Designing a Minibinder Against a YwqH-like Protein

How does a small protein grip a helical surface where greasy side chains lie among charged and polar ones? It must cover the hydrocarbon without stranding polar groups that water would otherwise satisfy. Our target, a YwqH-like family protein from Halobacillus, poses this problem to a 72-residue minibinder.

Target sequence: MLIDLLSYYNRLQAQKQEELQRLREAERTLDGYREEFASQQKNCLRPELAPGTWAGQLTDEFENIRINGILTQYRSIDYKQFSNVLNIINNKINTLQLDLSFYEQRINSVRYEIANPDRQ

Starting binder: SEDEEKKEKLLKRLEKVYKEKKKELEKKVEKGEVSEFELIALDILYNFLKEPADSFSADDLEELIDAFDESF

Computed backbone of the complex, before any changes:
Amino acid sequence: MLIDLLSYYNRLQAQKQEELQRLREAERTLDGYREEFASQQKNCLRPELAPGTWAGQLTDEFENIRINGILTQYRSIDYKQFSNVLNIINNKINTLQLDLSFYEQRINSVRYEIANPDRQ
Amino acid sequence: SEDEEKKEKLLKRLEKVYKEKKKELEKKVEKGEVSEFELIALDILYNFLKEPADSFSADDLEELIDAFDESF
Repeated sequence: MLIDLLSYYNRLQAQKQEELQRLREAERTLDGYREEFASQQKNCLRPELAPGTWAGQLTDEFENIRINGILTQYRSIDYKQFSNVLNIINNKINTLQLDLSFYEQRINSVRYEIANPDRQ
Repeated sequence: SEDEEKKEKLLKRLEKVYKEKKKELEKKVEKGEVSEFELIALDILYNFLKEPADSFSADDLEELIDAFDESF
């Protein structure tokens, strides 16, 4: 019956909305951890010796090598480990949004048929 | 529930993978083969996957654990 079908789609819609809320909360949590990780990397980039002395000139070139190495490792890890997990979460969010759009269309169609039974 | 039993098994798998990867990474860090930042990322992602298990279906959790295993 159309009433039973409407109830079915309403339950599915509510379930998908709850799942979407949970995944968005997980996404925000993981983004917060990525910001903390970036803050730890920023602390490692601080200079350790005074620039501009002759020992400081040798240390400056050593610091450039260290800084570039740290940035390369950070970007590789951020891209490889964090981005892969976030991409999976984002793909799930996108799928849920498509499901919700489909259920909204179905609900509207069933409501129209209930309101207009003579058009069968 | 069957979903909760699957999640319990997946969390045990996650802990096993974490312990194995941590041991391997610690050795590689001592040899200078990988950055200590990789250990930090391992810990962060493990705690993320372990704590909000209620945020994921069992199938989603399995996919995320597979990605975790493959990333390290």

All structures and binding effects here come from a computer model, not from measurement. The binder lays its second and third helices against the target. Every mutation is in the binder, and each variant is compared with its parent, the best design so far, which stays unless replaced.

What does Glu30Lys do, reversing a first-helix charge that has no steady target contact? It is predicted to be neutral. Lysine finds no partner either, so the charge probably matters little here.

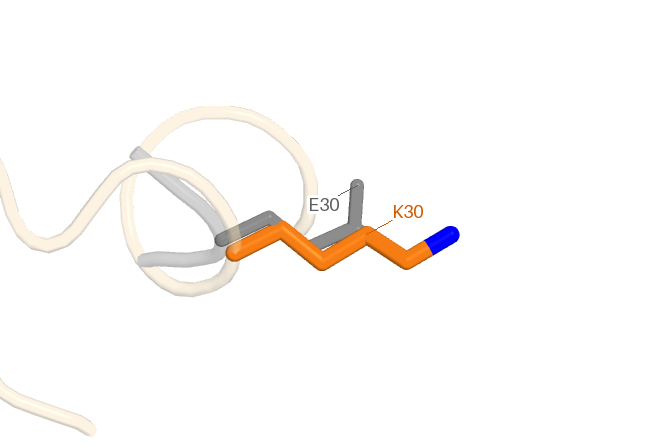
Glu30Lys, with no target residue near enough to draw; close-ups show old side chains gray, new ones orange and target residues blue. Each close-up shows one of several predicted models, with close polar atoms joined by dashes; the text goes by what most predictions agree on, which may be fewer bonds.

Leu45, in the second helix, rests against target Gln81 and Phe82. What follows from Leu45Lys? Predicted binding is weaker. The model cannot place this variant reliably, but burying a charge beside an aromatic ring is plausibly costly.

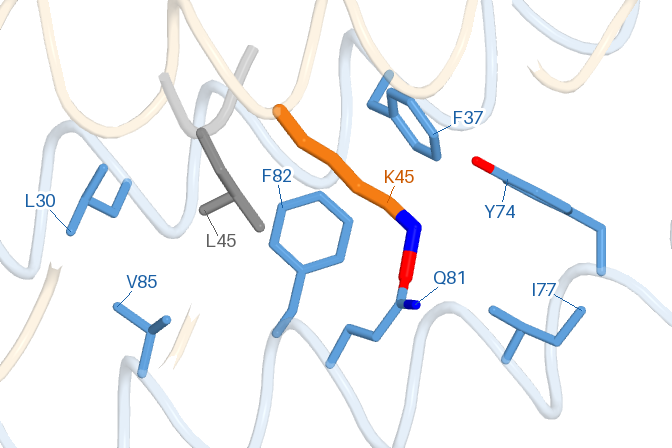
Leu45Lys, with target residues including Gln81, Phe82 and Val85.

How about Glu63Tyr in the third helix, where glutamate touches target Ile88 and forms a salt bridge with target Lys92? The variant underperforms in silico. Its binding geometry is uncertain, though tyrosine cannot supply the negative charge that paired with lysine.

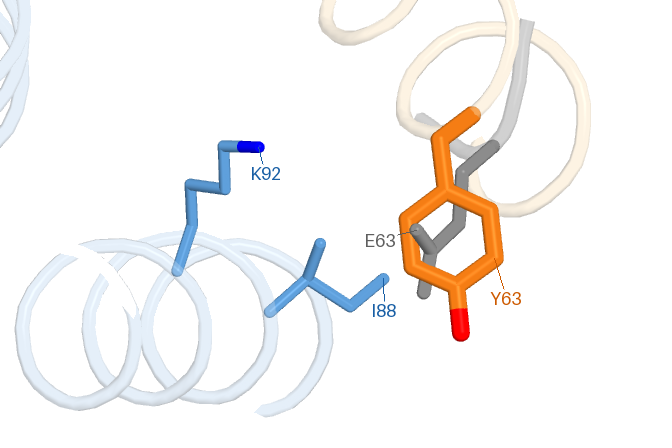
Glu63Tyr, with target Ile88 and Lys92.

Suppose Ile40Tyr and Phe72Asp come together, changing residues that touch target Phe37 and Gln81, respectively. What then? Predicted affinity decreases, and no dependable arrangement emerges. Added bulk or a new charge could be responsible; we cannot separate them.

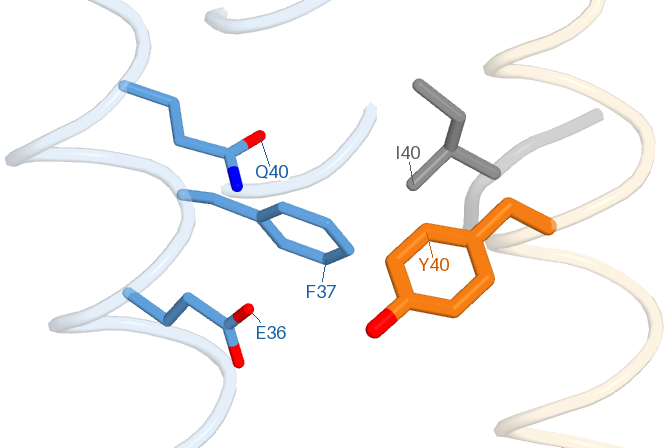
Ile40Tyr, with target Glu36, Phe37 and Gln40.

What of Leu45Phe, which replaces the leucine beside target Gln81 and Phe82 with a ring? It is predicted to be deleterious, and the complex is poorly defined. Taken with the lysine result, this suggests that shape matters here as well as hydrophobicity.

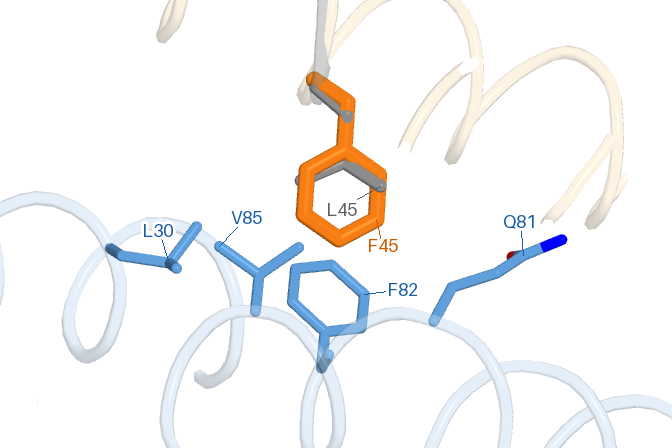
Leu45Phe, with target Leu30, Gln81, Phe82 and Val85.

Ala67, in the third helix, only grazes target Ile88. How does Ala67Asn fare? It is expected to be a much stronger binder and becomes the parent. Asparagine settles against Ile88, while binder Ile40 and Ala41 reach target Gln40 and Gln81, although binder Leu64 leaves target Val85. The longer side chain may fill a gap and reseat the helices.

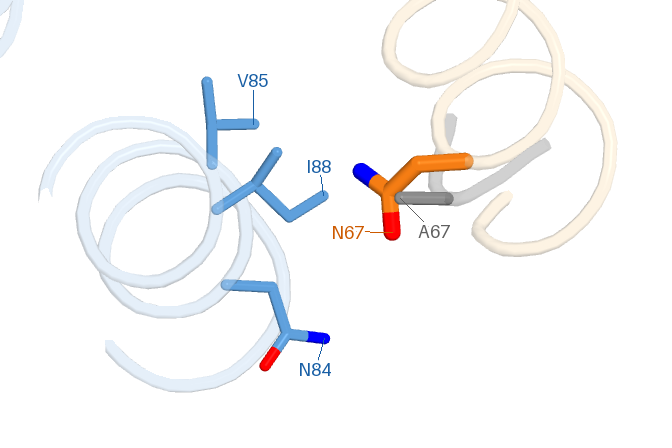
Ala67Asn, with target Asn84, Val85 and Ile88.

And Ala41Glu, where the second helix's alanine touches target Phe37, Gln81 and Phe82? Predicted affinity decreases sharply. Glutamate keeps the latter two contacts but loses Phe37, and binder Ser35 loses its hydrogen bond to target Gln73. A carboxylate probably sits poorly near aromatic rings and the target's acidic Asp78.

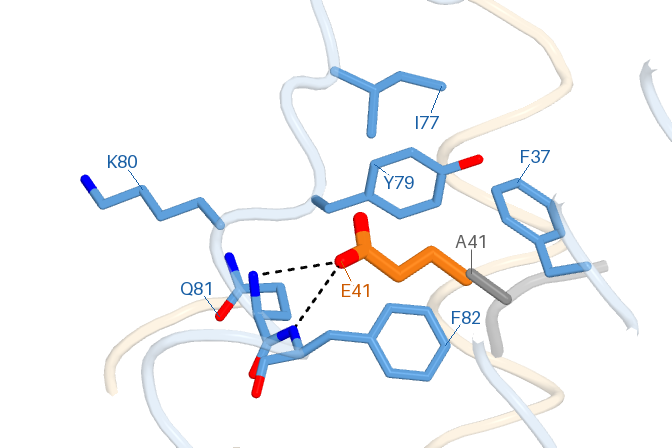
Ala41Glu, with target residues including Phe37, Gln81 and Phe82.

Pro52, late in the second helix, has no lasting target contact. What does Pro52Gln bring? It outperforms its parent in silico and is carried forward. Glutamine meets target Thr29, and binder Ser55 regains contact with target Arg22. Restoring the backbone hydrogen-bond donor that proline lacks may also steady the helix.

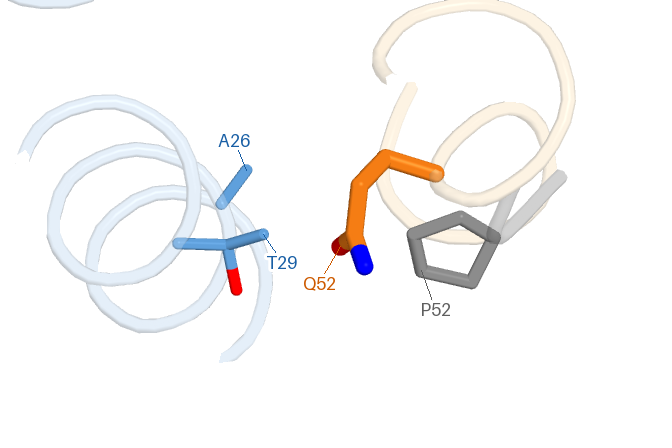
Pro52Gln, with target Ala26 and Thr29.

What happens if Asn67Ala now removes the asparagine lying against target Ile88? Predicted binding is weaker. Alanine merely brushes target Asn84 and Ile88, and binder Phe37 and Ile40 lose contacts too, supporting the idea that asparagine helps seat the wider interface.

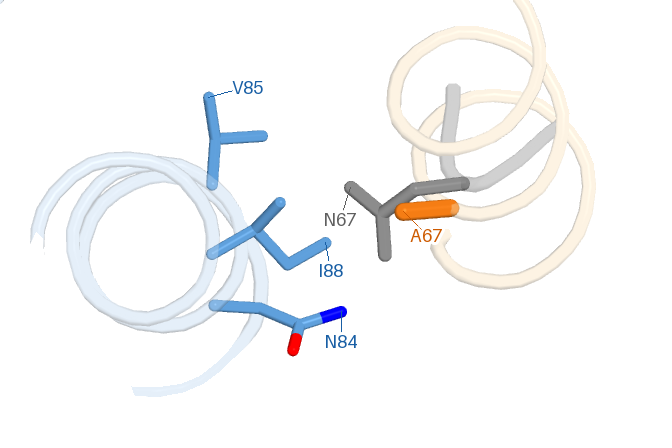
Asn67Ala, with target Asn84, Val85 and Ile88.

Next come Ala41Lys, at the alanine touching target Gln81 and Phe82, and Ser57Val, at a loop serine without a steady partner. What is their joint effect? Predicted affinity increases, and this variant becomes the parent. Lysine lies along target Phe37, Gln81 and Phe82, hydrogen-bonds to Gln81 and the Asp78 backbone, and forms a salt bridge with Asp78. Binder Glu38 also bonds to Gln81, while valine just skims target Glu19. Lysine's greasy stem and charged tip offer a plausible explanation, but neither mutation is tested alone.

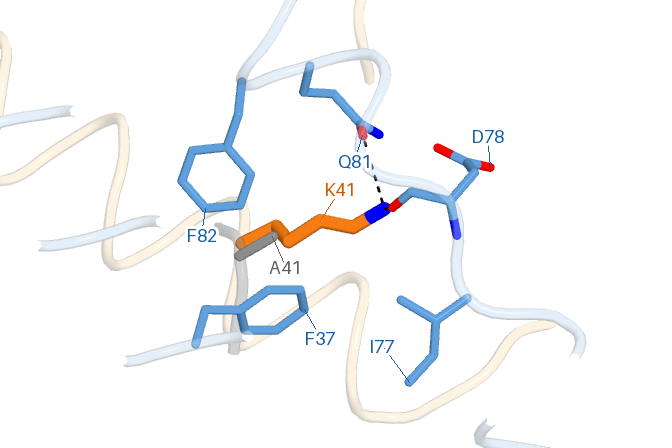
Ala41Lys, with target Phe37, Ile77, Asp78, Gln81 and Phe82.

Ser55 ends the second helix against target Arg22. Does Ser55His change matters? Predicted binding is about the same. Histidine keeps Arg22, reaches target Ala26 and hydrogen-bonds to target Glu25. Such bonds at an interface's edge may simply replace bonds to water.

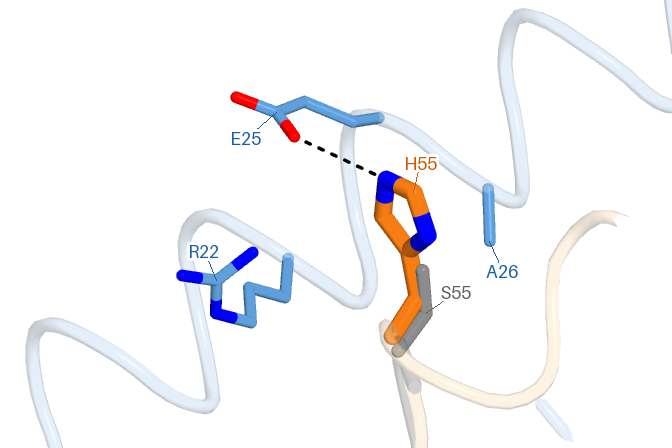
Ser55His, with target Arg22, Glu25 and Ala26.

What about Asp60Ile, replacing a third-helix aspartate that forms a salt bridge with target Lys92? It is predicted to be neutral. Isoleucine still touches the lysine, and binder Leu64 returns to target Val85, so added packing may offset the lost charge pair.

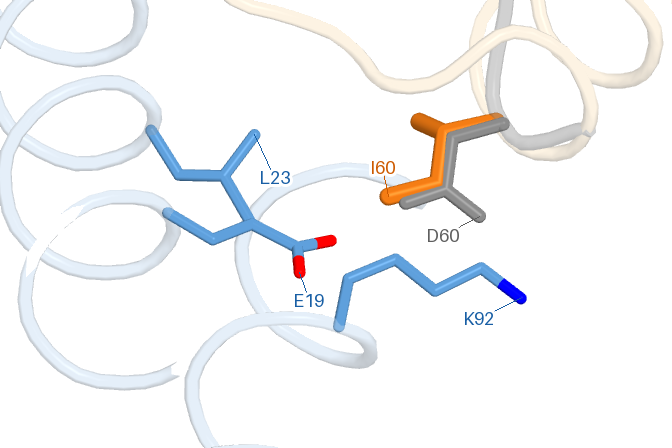
Asp60Ile, with target Glu19, Leu23 and Lys92.

Asp3 and Leu39, in the first and second helices, have no consistent target contacts. How do Asp3Glu and Leu39Ile perform together? Predicted affinity is essentially unchanged. Both replacements stay clear of the target and preserve the original chemistry.

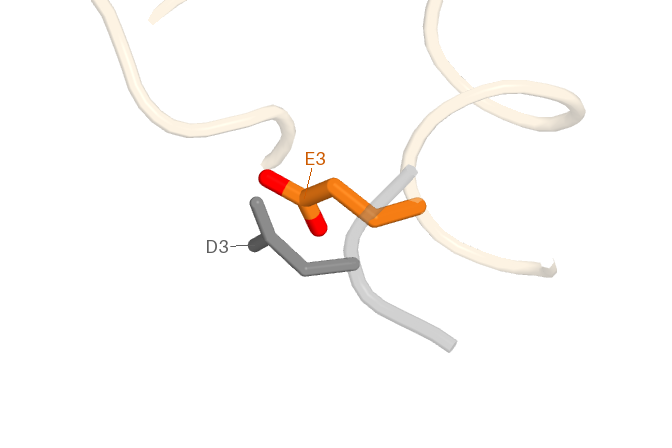
Asp3Glu, with no target residue near enough to draw.

What if Lys41Glu accompanies Asn67Ala, changing both the lysine bonded to target Asp78 and Gln81 and the asparagine on target Ile88? This variant is expected to be a weaker binder. Glutamate retains the packing but none of lysine's polar bonds, and alanine hardly reaches Ile88. Each residue was unfavorable in an earlier single mutation, so both may contribute.

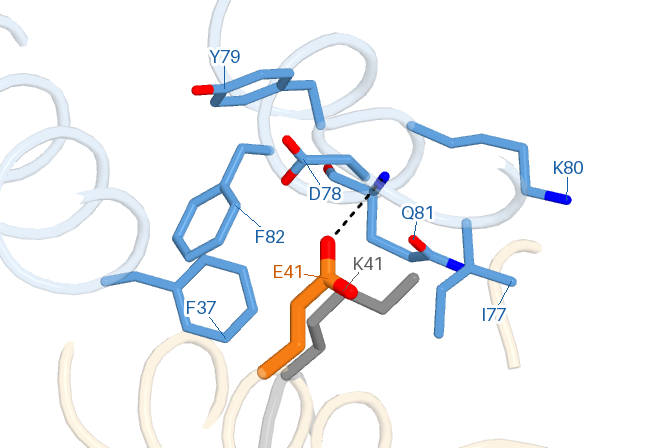
Lys41Glu, with target residues including Phe37, Asp78, Gln81 and Phe82.

Leu64 leans on target Ile88 from the third helix. Where does Leu64Gly lead? It underperforms in silico. Glycine scarcely touches Ile88, and binder Glu63 loses its salt bridge to target Lys92, although binder Asn67 gains a hydrogen bond to target Asn84. Glycine likely leaves a hollow and loosens the helix.

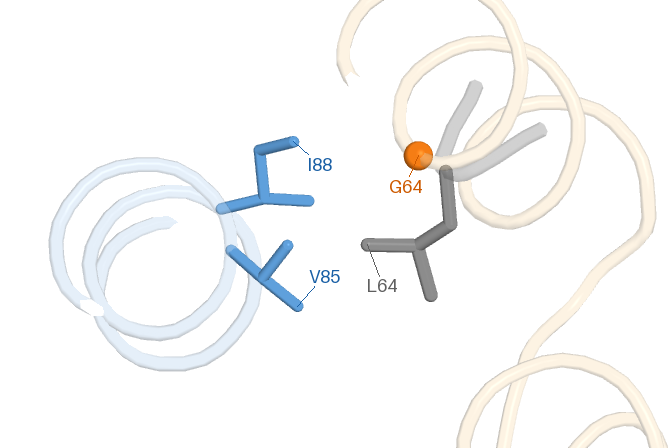
Leu64Gly, with target Val85 and Ile88.

The binder's own Phe37 touches target Phe37, Gln41 and Ile77. What does Phe37Leu do? The variant performs comparably in silico. Leucine keeps the same partners, suggesting that hydrophobic bulk suffices without a ring.

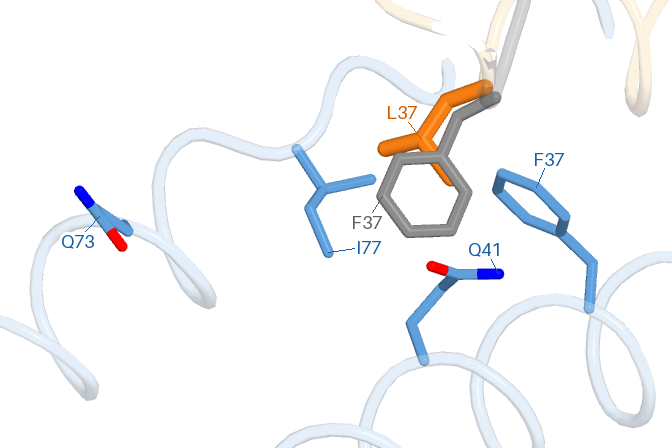
Binder Phe37Leu, with target Phe37, Gln41, Gln73 and Ile77.

How do Leu45Ile and Val57Leu fare together, with Leu45 on target Gln81 and Phe82 and Val57 just reaching target Glu19? The pair is predicted to be neutral. Isoleucine keeps Gln81 but loses Phe82, while the new leucine packs against Glu19. The effects could be small or could cancel.

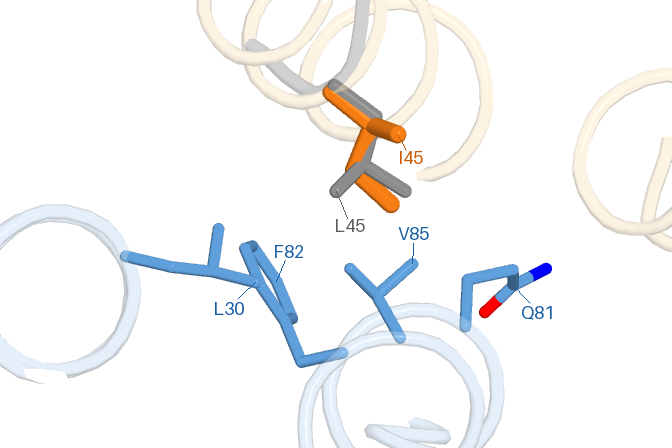
Leu45Ile, with target Leu30, Gln81, Phe82 and Val85.

Asp54, in the second helix, hydrogen-bonds through its backbone to target Arg22. What comes of Asp54Tyr? Predicted binding holds steady. The bond survives, presumably because it does not involve the side chain.

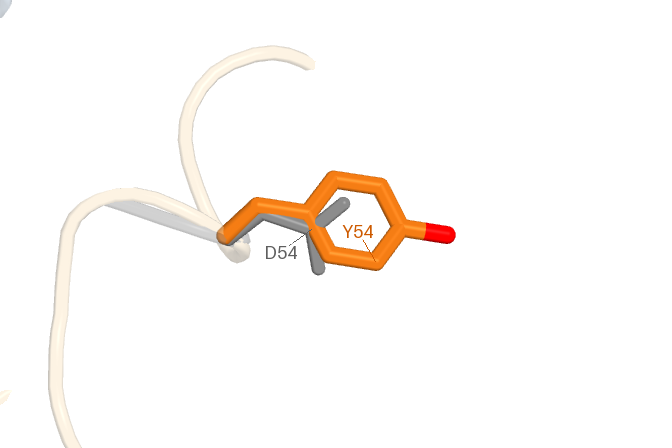
Asp54Tyr, with no target residue near enough to draw.

The best design carries Ala41Lys, Pro52Gln, Ser57Val and Ala67Asn. Its interface is confidently modelled, and it is expected to be a much stronger binder than the starting design.

Final binder: SEDEEKKEKLLKRLEKVYKEKKKELEKKVEKGEVSEFELIKLDILYNFLKEQADSFVADDLEELIDNFDESF

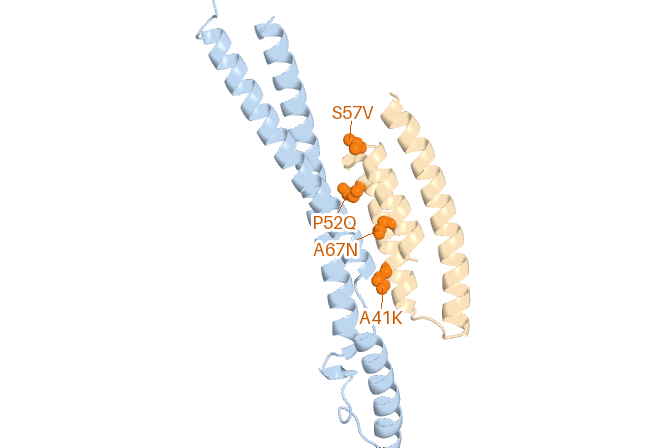
The final complex, with the target pale blue, the binder pale orange and the changed side chains as orange spheres.

So what does this target want? The predictions favor a hydrophobic core edged with well-placed polar groups. Binder Ile44, Phe48 and Phe56, never varied here, together cover target Leu23, Leu30, Tyr33, Phe37, Phe82 and Ile89. Binder position 37 accepts phenylalanine or leucine, and 45 suits a branched aliphatic side chain. Target Ile88 is best met by Leu64 and Asn67, with binder Glu63 pairing with target Lys92. The favored design also has glutamine instead of proline at 52 and, alongside Val57, a lysine at 41 that reaches target Asp78.

The predictions argue against glutamate at binder position 41, lysine or phenylalanine at 45, tyrosine at 63, glycine at 64, alanine at 67, and Tyr40 combined with Asp72. Positions 54, 55 and 60 look more forgiving, and an extra contact alone does not ensure stronger predicted binding.